# Side-chain substitutions in a minibinder against a DUF1573 protein

The target was a DUF1573 domain-containing protein from Bacteroidota: MAQSLNRPFDKKINMKYLSLFFAAVVMFSTAQAQATDLNLVSEGEEEVLAFESMTIDYGTVTKGDQDAATKLFTFTNKGNSPVIISNCKGSCGCTVPKCPDAPVMPGAIGEIKVKYDVNRVGAFTKNVTVNYTYNGESKTVRLTIKGTVVQ

The starting design was a 65-residue minibinder: MRRKTFRMKLEDIQNKDEKALEKKLDRVLAYIRRRYPNAKITVERDPDSKYPAYNVEVEYEEPEQ

In silico complex, binder last:
Amino acid sequence: MAQSLNRPFDKKINMKYLSLFFAAVVMFSTAQAQATDLNLVSEGEEEVLAFESMTIDYGTVTKGDQDAATKLFTFTNKGNSPVIISNCKGSCGCTVPKCPDAPVMPGAIGEIKVKYDVNRVGAFTKNVTVNYTYNGESKTVRLTIKGTVVQ
Amino acid sequence: MRRKTFRMKLEDIQNKDEKALEKKLDRVLAYIRRRYPNAKITVERDPDSKYPAYNVEVEYEEPEQ
Repeated sequence: MAQSLNRPFDKKINMKYLSLFFAAVVMFSTAQAQATDLNLVSEGEEEVLAFESMTIDYGTVTKGDQDAATKLFTFTNKGNSPVIISNCKGSCGCTVPKCPDAPVMPGAIGEIKVKYDVNRVGAFTKNVTVNYTYNGESKTVRLTIKGTVVQ
Repeated sequence: MRRKTFRMKLEDIQNKDEKALEKKLDRVLAYIRRRYPNAKITVERDPDSKYPAYNVEVEYEEPEQ
């Protein structure tokens, strides 16, 4: 029996031990996390998607002004793995998003176009829900558009 | 040359139509083949996913910087 300190016996240094050790690594990563979590991680949101803005204010828009109807949310994939948009959906039929169909690779910019029905007079506040995957995890982010359509 | 690997998960969160998931898979694979023409691509159904899903693993080589 080897009494070598910290020498893993049947450590099986290859990848199969890596998968089994993930649970253990997660359990003690707290100490490492404290030292390395000096990273400027955005809290509450998935750090992976760095949006320039998560809210766009249309301001005052004249009814029927199609040139003002579409706004663009731009994000950067700050992660080290691809981001896959699973679905994006407006909170009403009046708010129509179009999300990337291709993977957003690490460091790449993704664009989400949102068209509002500018024939709907009045103040509005609407959401776009973006569902995506990253590193095998399913995540959600909400974007907001607001403004006022006038005659 | 340096060998790199990444993984993606493609989900059908609407949980309605396997055609939609397959179409999304086809688009993603086309993108990967165009971007990484020599990549080894592995596609497997994800049995543990809440929604119908594929896991895609891409292994490719890139020049060292």

The target site combined strand residues (Ile84 to Asn87, Asn131, Thr133 and Ser138) with nearby loops. Pro82, Ile84, Ala102, Pro103 and Met105 formed a nonpolar patch, while the serines, asparagines and threonine offered more polar surface. The binder met the site mainly through its first strand and first helix. Below, residues numbered 80 or higher belong to the target, and all others to the binder.

All structures and effects described here were predicted by computation, not measured. Each candidate was made from and compared with the best design so far, called the reference.

## 1. Phe6 to Leu, Ile13 to His, Val28 to Trp

Together, these substitutions were predicted to diminish binding greatly. In the reference, Phe6 lay against target Pro82 and Met105, Ile13 against Asn87 and Asn131, and Val28 against Pro103. The candidate could not be placed reliably on the target. Tryptophan may have crowded Pro103, or leucine may have covered less of the patch, but the effects could not be separated.

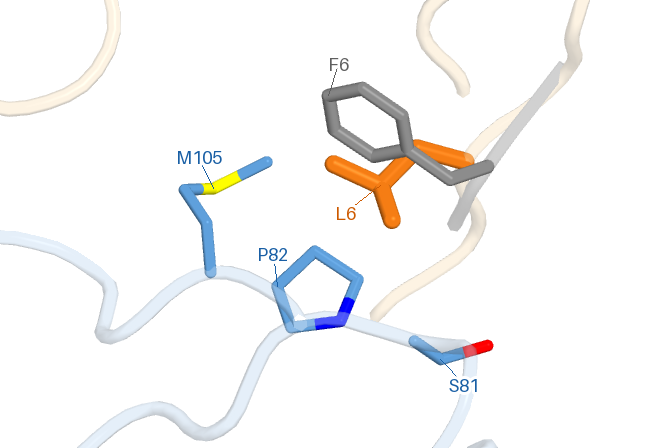
Phe6 to Leu overlaid on the reference pose, with the old side chain gray, the new one orange, and target Ser81, Pro82 and Met105 blue. Throughout, dashed lines are the polar contacts of just the one model drawn; the text goes by what most predictions agree on, which may be fewer bonds.

## 2. Leu10 to Phe, Tyr36 to Met

This candidate ranked far worse than the starting design. Leu10 had rested on target Ile84 and Tyr36 on Met105, and no dependable binding arrangement emerged after their replacement. Both new side chains were nonpolar, which suggested that hydrophobic character alone was not enough at this patch.

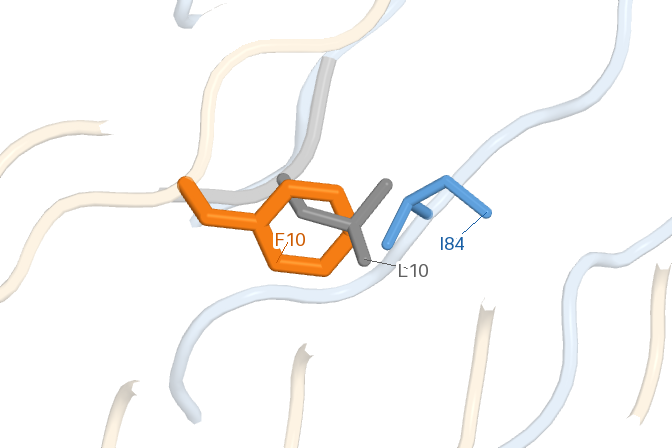
Leu10 to Phe beside target Ile84.

## 3. Leu10 to Phe, Arg27 to Gln

The predicted effect was strongly negative. Arg27, on the helix, had only grazed target Asp101, and the candidate's own contacts were too uncertain to read. With Phe10 common to two large losses, a plausible inference was that a rigid ring fitted poorly against Ile84, although it was never tested alone.

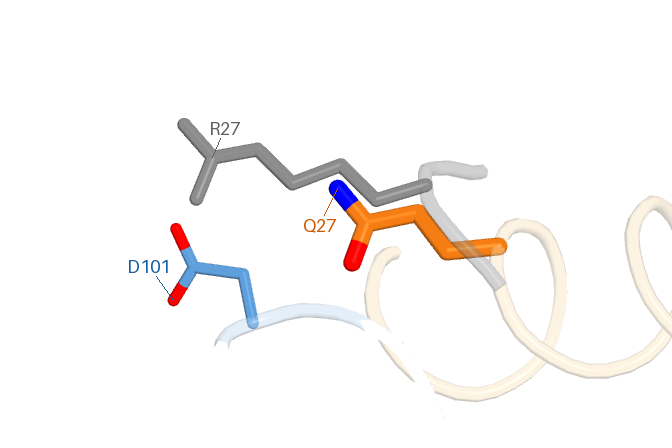
Arg27 to Gln near target Asp101.

## 4. Arg7 to Phe, Tyr31 to Phe

Predicted binding was improved, and this candidate became the reference. Phe31 covered target Ala102, Pro103 and Met105 as tyrosine had, while strand position 7 made only glancing contact with Pro82 before and after. Dropping the hydroxyl may have suited the nonpolar loop, but the unchanged contacts did not reveal which substitution helped.

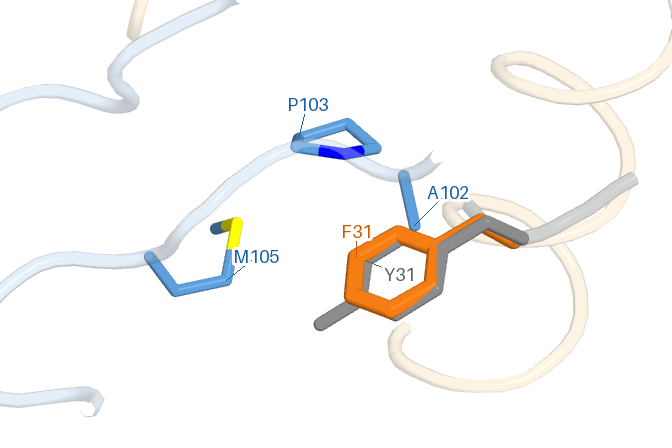
Tyr31 to Phe with target Ala102, Pro103 and Met105.

## 5. Ile13 to Thr, Asp48 to Glu

These loop substitutions left predicted binding essentially unchanged and were not kept. Ile13 had packed against target Ser86, Asn87 and Asn131, whereas Thr13 formed a hydrogen bond to Asn87. The polar bond may have roughly compensated for the lost packing. Neither acid at position 48 contacted the target consistently.

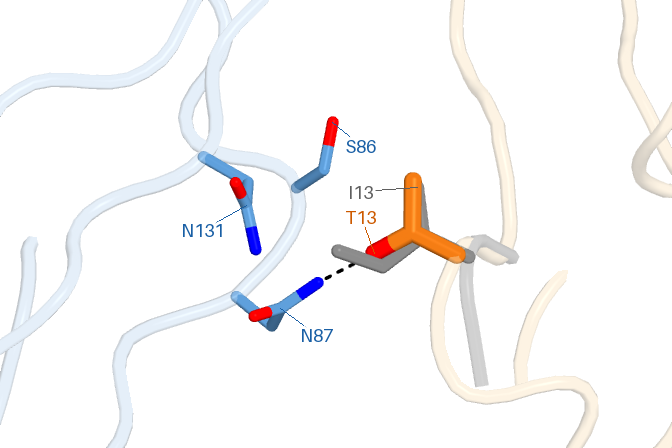
Ile13 to Thr with target Ser86, Asn87 and Asn131.

## 6. Glu11 to Leu, Arg27 to Leu, Phe31 to Glu

The combination was predicted to destabilize the complex severely, and it yielded no trustworthy pose. Glu11 had lain against target Thr133 and hydrogen-bonded to Ser138, a bond that a leucine side chain cannot make. Glu31 put a charge where a ring had covered Ala102, Pro103 and Met105. Either change seemed a likelier cause than losing the marginal contact between Arg27 and Asp101.

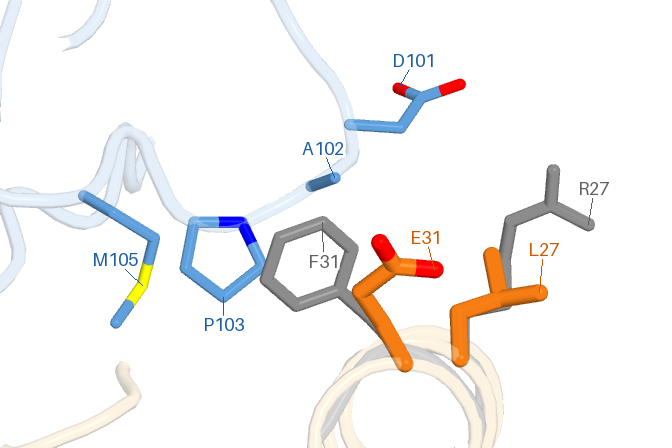
Phe31 to Glu and Arg27 to Leu, overlaid on the reference pose, with target Asp101, Ala102, Pro103 and Met105.

## 7. Phe31 to Tyr, Asp48 to Glu

Predicted binding was sharply reduced, with the binder's placement left uncertain. The candidate restored a hydroxyl to the ring facing target Ala102, Pro103 and Met105. Since Glu48 had appeared harmless in candidate 5, tyrosine was the likelier cause. However, the starting design had docked with Tyr31, so the contacts did not explain the size of the loss.

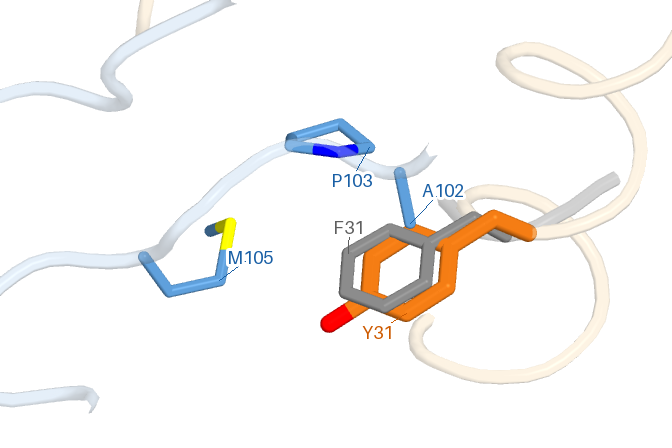
Phe31 to Tyr beside target Ala102, Pro103 and Met105.

## 8. Phe6 to Met, Glu11 to Met, Val28 to Ala

This set ranked far worse than the reference, and no reliable complex was obtained. It removed the ring on target Pro82 and Met105, replaced the carboxylate bonded to Ser138, and shortened the side chain on Pro103. Weakening several parts of the interface together may have caused the loss.

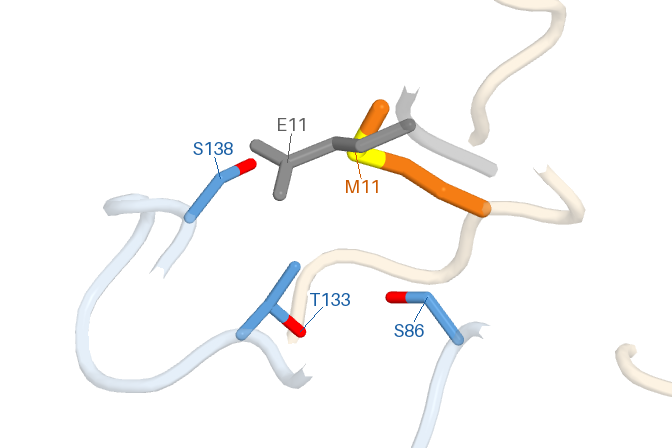
Glu11 to Met with target Ser86, Thr133 and Ser138.

## 9. Ile13 to Tyr, Arg27 to Leu, Phe31 to Glu

A large negative effect was predicted, without a credible docked arrangement. Unlike candidate 6, this one retained Glu11, so that residue was not enough to preserve the interface. A glutamate facing the target's nonpolar loop remained a plausible cause, though Leu27 near Asp101 or the bulkier Tyr13 near Asn87 could have contributed.

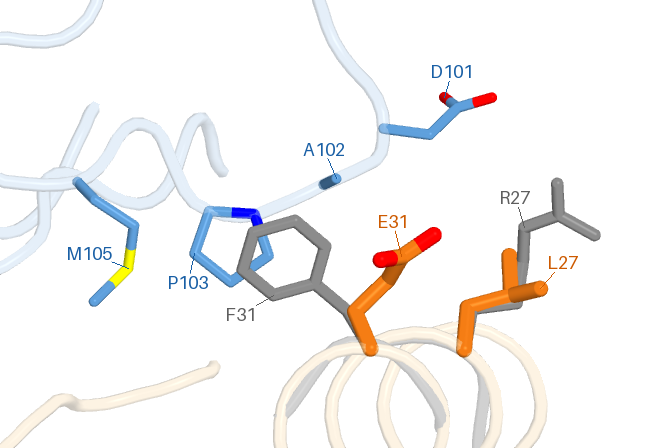
Phe31 to Glu and Arg27 to Leu, superimposed on the reference pose, near target Asp101, Ala102, Pro103 and Met105.

## 10. Thr5 to Ser, Leu10 to Ile, Asp48 to Glu

These substitutions were predicted to boost binding, and all were carried into the new reference. Ile10 packed against target Ile84 as leucine had, while positions 5 and 48 still made no consistent contact. Elsewhere, Phe7 gained packing against target Asn135. Isoleucine, being β-branched, favors strand conformations and may have steadied the binding strand, but its contribution was not isolated.

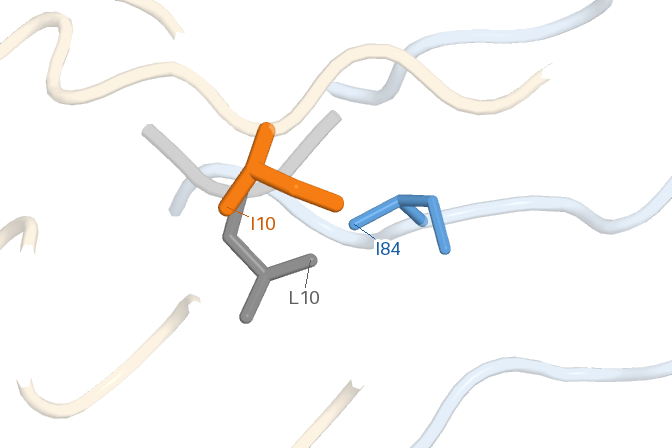
Leu10 to Ile beside target Ile84.

## 11. Met8 to Trp, Lys9 to Leu

The pair was predicted to diminish binding greatly, and the resulting pose was unreliable. Flexible Met8 had fitted among target Pro82, Ile84 and Pro103, where tryptophan may have been too large. Lys9 had lain along Thr133 and Gly136, with a backbone hydrogen bond to Thr133. Leucine could in principle keep that bond, but its branched side chain would pack differently.

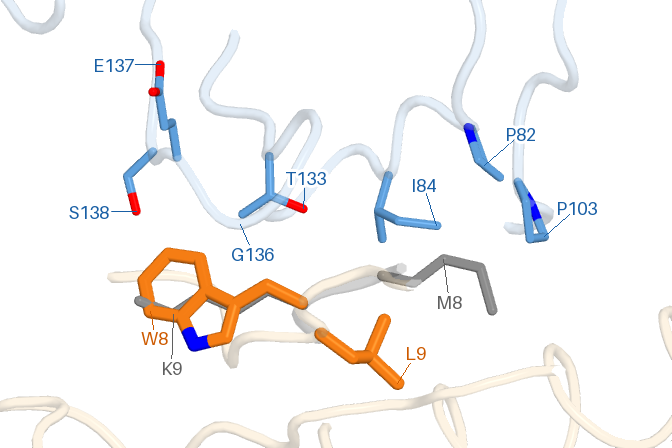
Met8 to Trp and Lys9 to Leu, overlaid on the reference pose, with target Pro82, Ile84, Pro103, Thr133 and Gly136.

## 12. Val28 to Thr, Phe31 to Leu, Tyr36 to Met

Predicted binding was heavily reduced. The original side chains had jointly covered the target loop bearing Ala102, Pro103 and Met105, and their replacements gave no clear binding mode. Threonine added a hydroxyl near Pro103, while the other substitutions removed aromatic rings. The result was consistent with that loop preferring broad nonpolar faces.

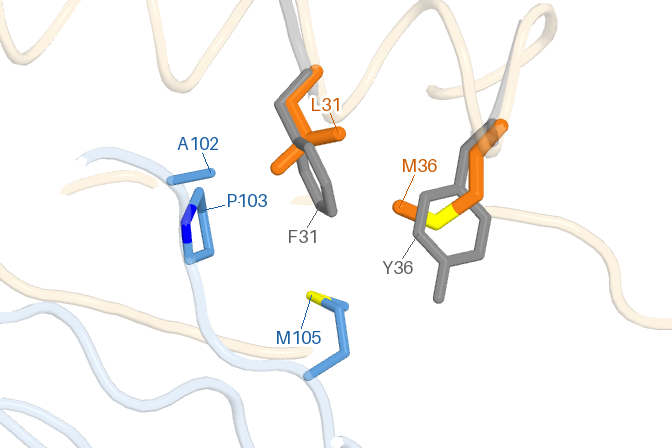
Phe31 to Leu and Tyr36 to Met, laid over the reference pose, with target Ala102, Pro103 and Met105.

## 13. Glu11 to Ile, Phe31 to Leu, Ile32 to Arg

The candidate ranked far worse and could not be positioned with confidence. It gave up both the side chain bonded to target Ser138 and the ring over Pro103. Ile32 had made no regular target contact, but arginine there may have disturbed the binder's own packing or brought charge too near the nonpolar patch.

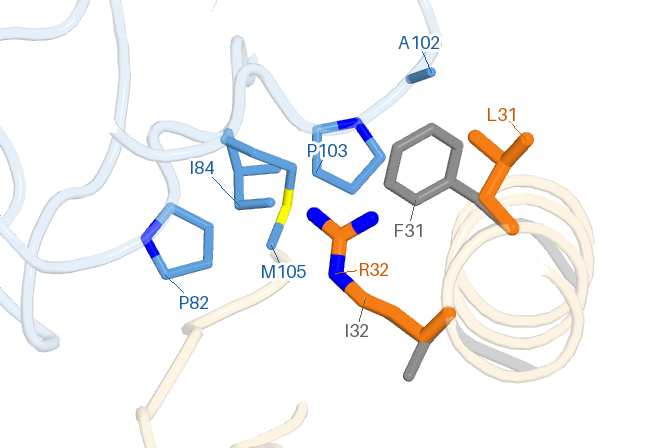
Phe31 to Leu and Ile32 to Arg, overlaid on the reference pose, with target Pro82, Ile84, Ala102, Pro103 and Met105.

## 14. Phe6 to Trp, Ile10 to Leu, Gln14 to Arg

These changes were predicted to destabilize the complex greatly. Trp6 kept the contacts with target Pro82 and Met105 and added Ser81, but the binder shifted. Met8 lost its packing on Pro103, Tyr36 lost Met105, and Leu10 only brushed Ile84. Arg14, like glutamine, scarcely reached Asn87. Because leucine had packed against Ile84 in earlier references, the larger ring may have driven the displacement.

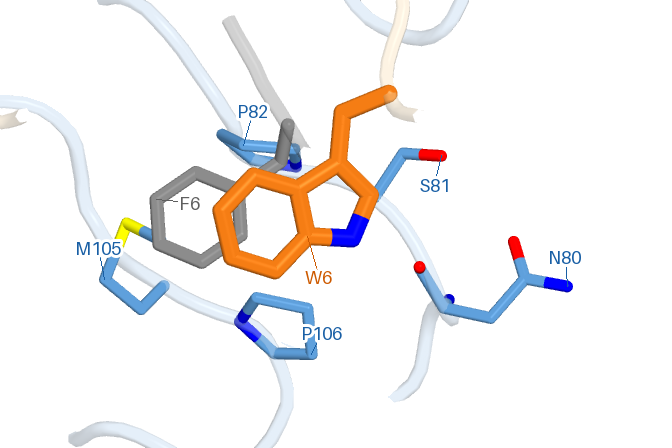
Phe6 to Trp with target Asn80, Ser81, Pro82, Met105 and Pro106.

## 15. Gln14 to His, Ile32 to Phe, Arg35 to Tyr

The predicted effect was about neutral, so the reference was retained. His14 turned a marginal contact with target Asn87 into packing and a hydrogen bond, and Phe32 newly reached Pro103 and Met105. However, Tyr35 lacked arginine's faint contact with Met105, and the binder moved, drawing Met8 off Pro103. The gains and losses apparently cancelled.

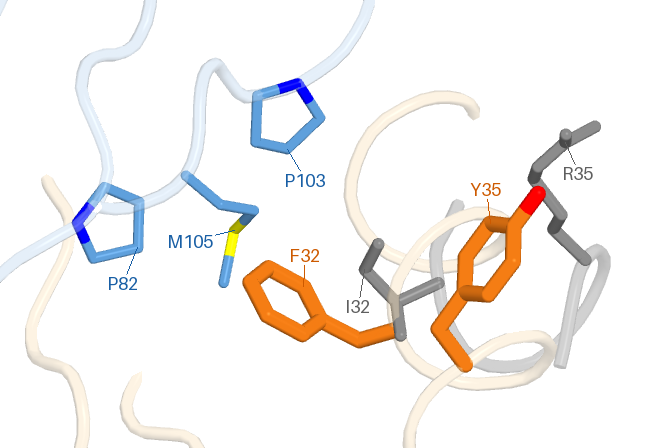
Ile32 to Phe and Arg35 to Tyr with target Pro82, Pro103 and Met105.

## 16. Glu11 to Ser, Lys24 to Gln

Predicted binding was greatly reduced, and no well-defined complex emerged. Lys24 had reached from the helix to hydrogen-bond with the backbone of target Ile85 and Ser86, while Glu11 had bonded to Ser138. Both replacements were polar but shorter and uncharged, suggesting that reach or charge mattered at one or both positions.

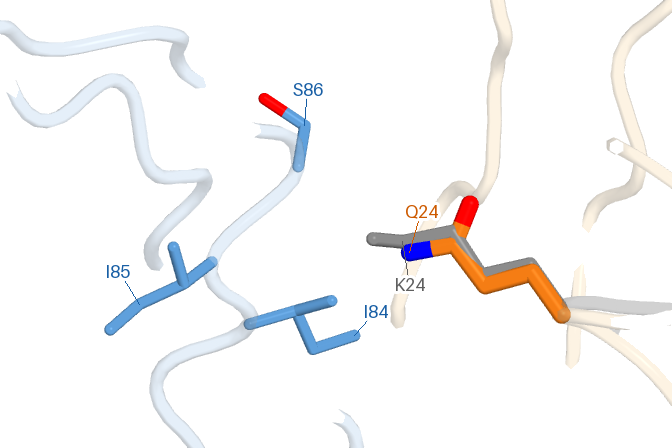
Lys24 to Gln beside target Ile84, Ile85 and Ser86.

## 17. Ile13 to Tyr, Lys24 to Leu

This pair ranked far worse than the reference, with no dependable pose. A leucine side chain could not reproduce the bonds from Lys24 to the target backbone, and tyrosine added bulk where Ile13 had met Asn87 and Asn131. Losing lysine was a cause consistent with candidate 16, but Tyr13 had also accompanied a large loss in candidate 9.

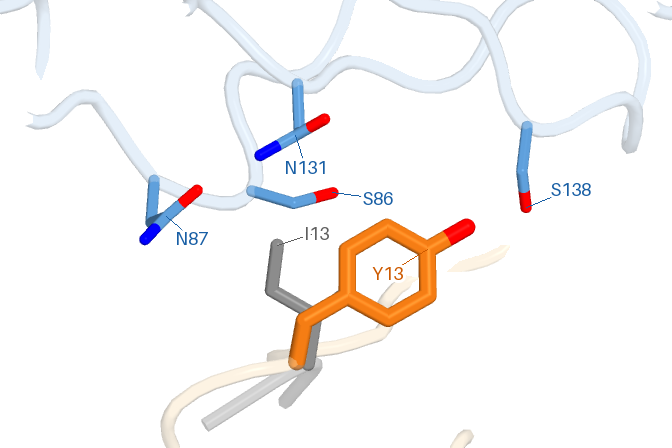
Ile13 to Tyr, overlaid on the reference pose, with target Ser86, Asn87, Asn131 and Ser138.

## 18. Phe31 to Asn, Arg35 to Lys

The predicted effect was strongly negative, and the new contacts could not be established. Lysine preserved the charge of Arg35, which had only skimmed target Met105. The more probable cause was Asn31, a small polar side chain replacing the ring over Ala102, Pro103 and Met105.

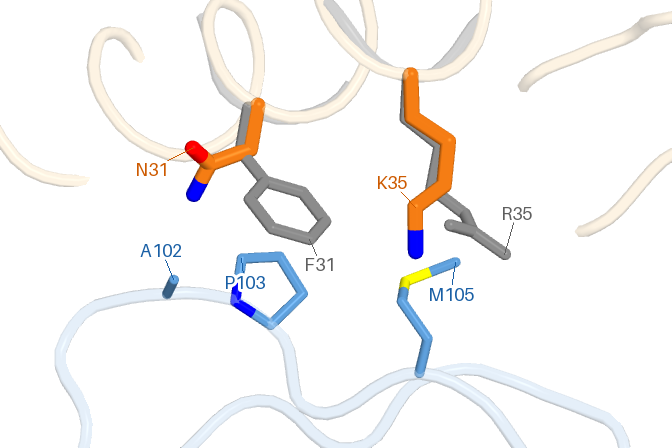
Phe31 to Asn and Arg35 to Lys, superimposed on the reference pose, with target Ala102, Pro103 and Met105.

## 19. Glu11 to Leu, Val28 to Leu, Phe31 to Tyr

These substitutions were predicted to diminish binding severely and were discarded. They removed the carboxylate bonded to target Ser138, enlarged the side chain against Pro103 and returned a hydroxyl to the ring over the nonpolar loop. No reliable pose resulted, and any of these changes could have been responsible.

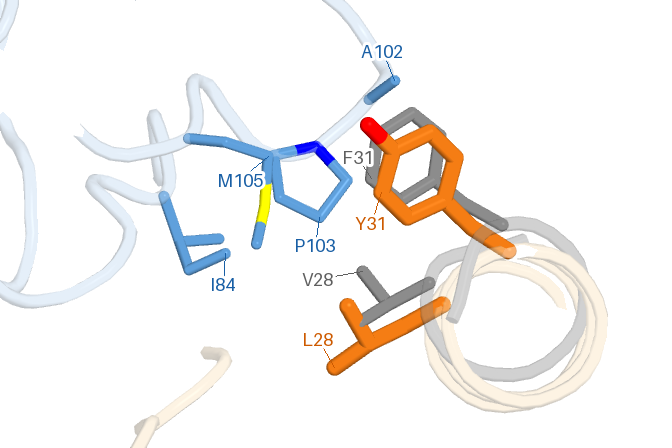
Phe31 to Tyr and Val28 to Leu with target Ile84, Ala102, Pro103 and Met105.

## The final design

The best design overall was candidate 10: MRRKSFFMKIEDIQNKDEKALEKKLDRVLAFIRRRYPNAKITVERDPESKYPAYNVEVEYEEPEQ

It carried Arg7 to Phe and Tyr31 to Phe from candidate 4, plus Thr5 to Ser, Leu10 to Ile and Asp48 to Glu. It ranked far better than the starting design, and its interface was predicted with confidence.

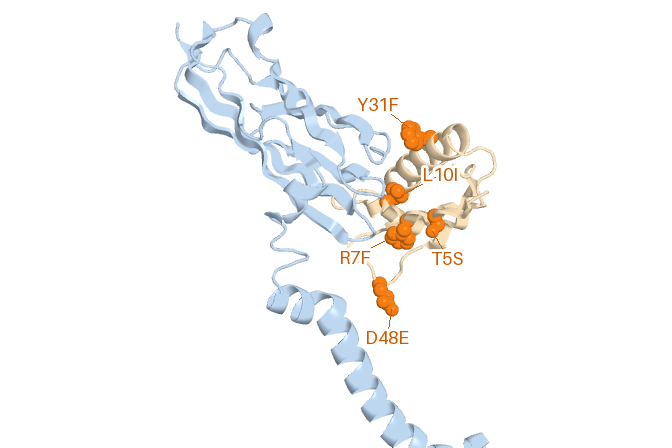
The final complex, with the target pale blue, the binder pale orange and the side chains that differ from the start as orange spheres.

## What the predictions favored

The predictions favored closely fitted nonpolar side chains over the target's hydrophobic patch. On the binder strand, these were Phe6 against Pro82 and Met105, flexible Met8 among Pro82, Ile84 and Pro103, and β-branched Ile10 against Ile84. The helix and following loop supplied compact Val28 on Pro103, Phe31 across Ala102, Pro103 and Met105, and aromatic Tyr36 on Met105.

At the more polar part of the site, the favored design used long charged side chains for hydrogen bonds: Glu11 to target Ser138, and Lys24 to the backbone of Ile85 and Ser86. Lys9 added a backbone hydrogen bond to Thr133, and Phe7 lay against Asn135 and Gly136. Position 13 accepted a modest β-branched residue, isoleucine or threonine, beside Asn87.

The predictions argued against replacing Phe31, whether with Tyr, Leu, Asn or Glu, and against replacing Phe6, Glu11, Lys24 or Val28. Candidates with rings at positions 8, 10 or 13 also fared poorly. Because every candidate combined substitutions, these preferences for individual positions remained inferences. Added contacts brought no predicted gain when the binder also shifted and lost existing packing.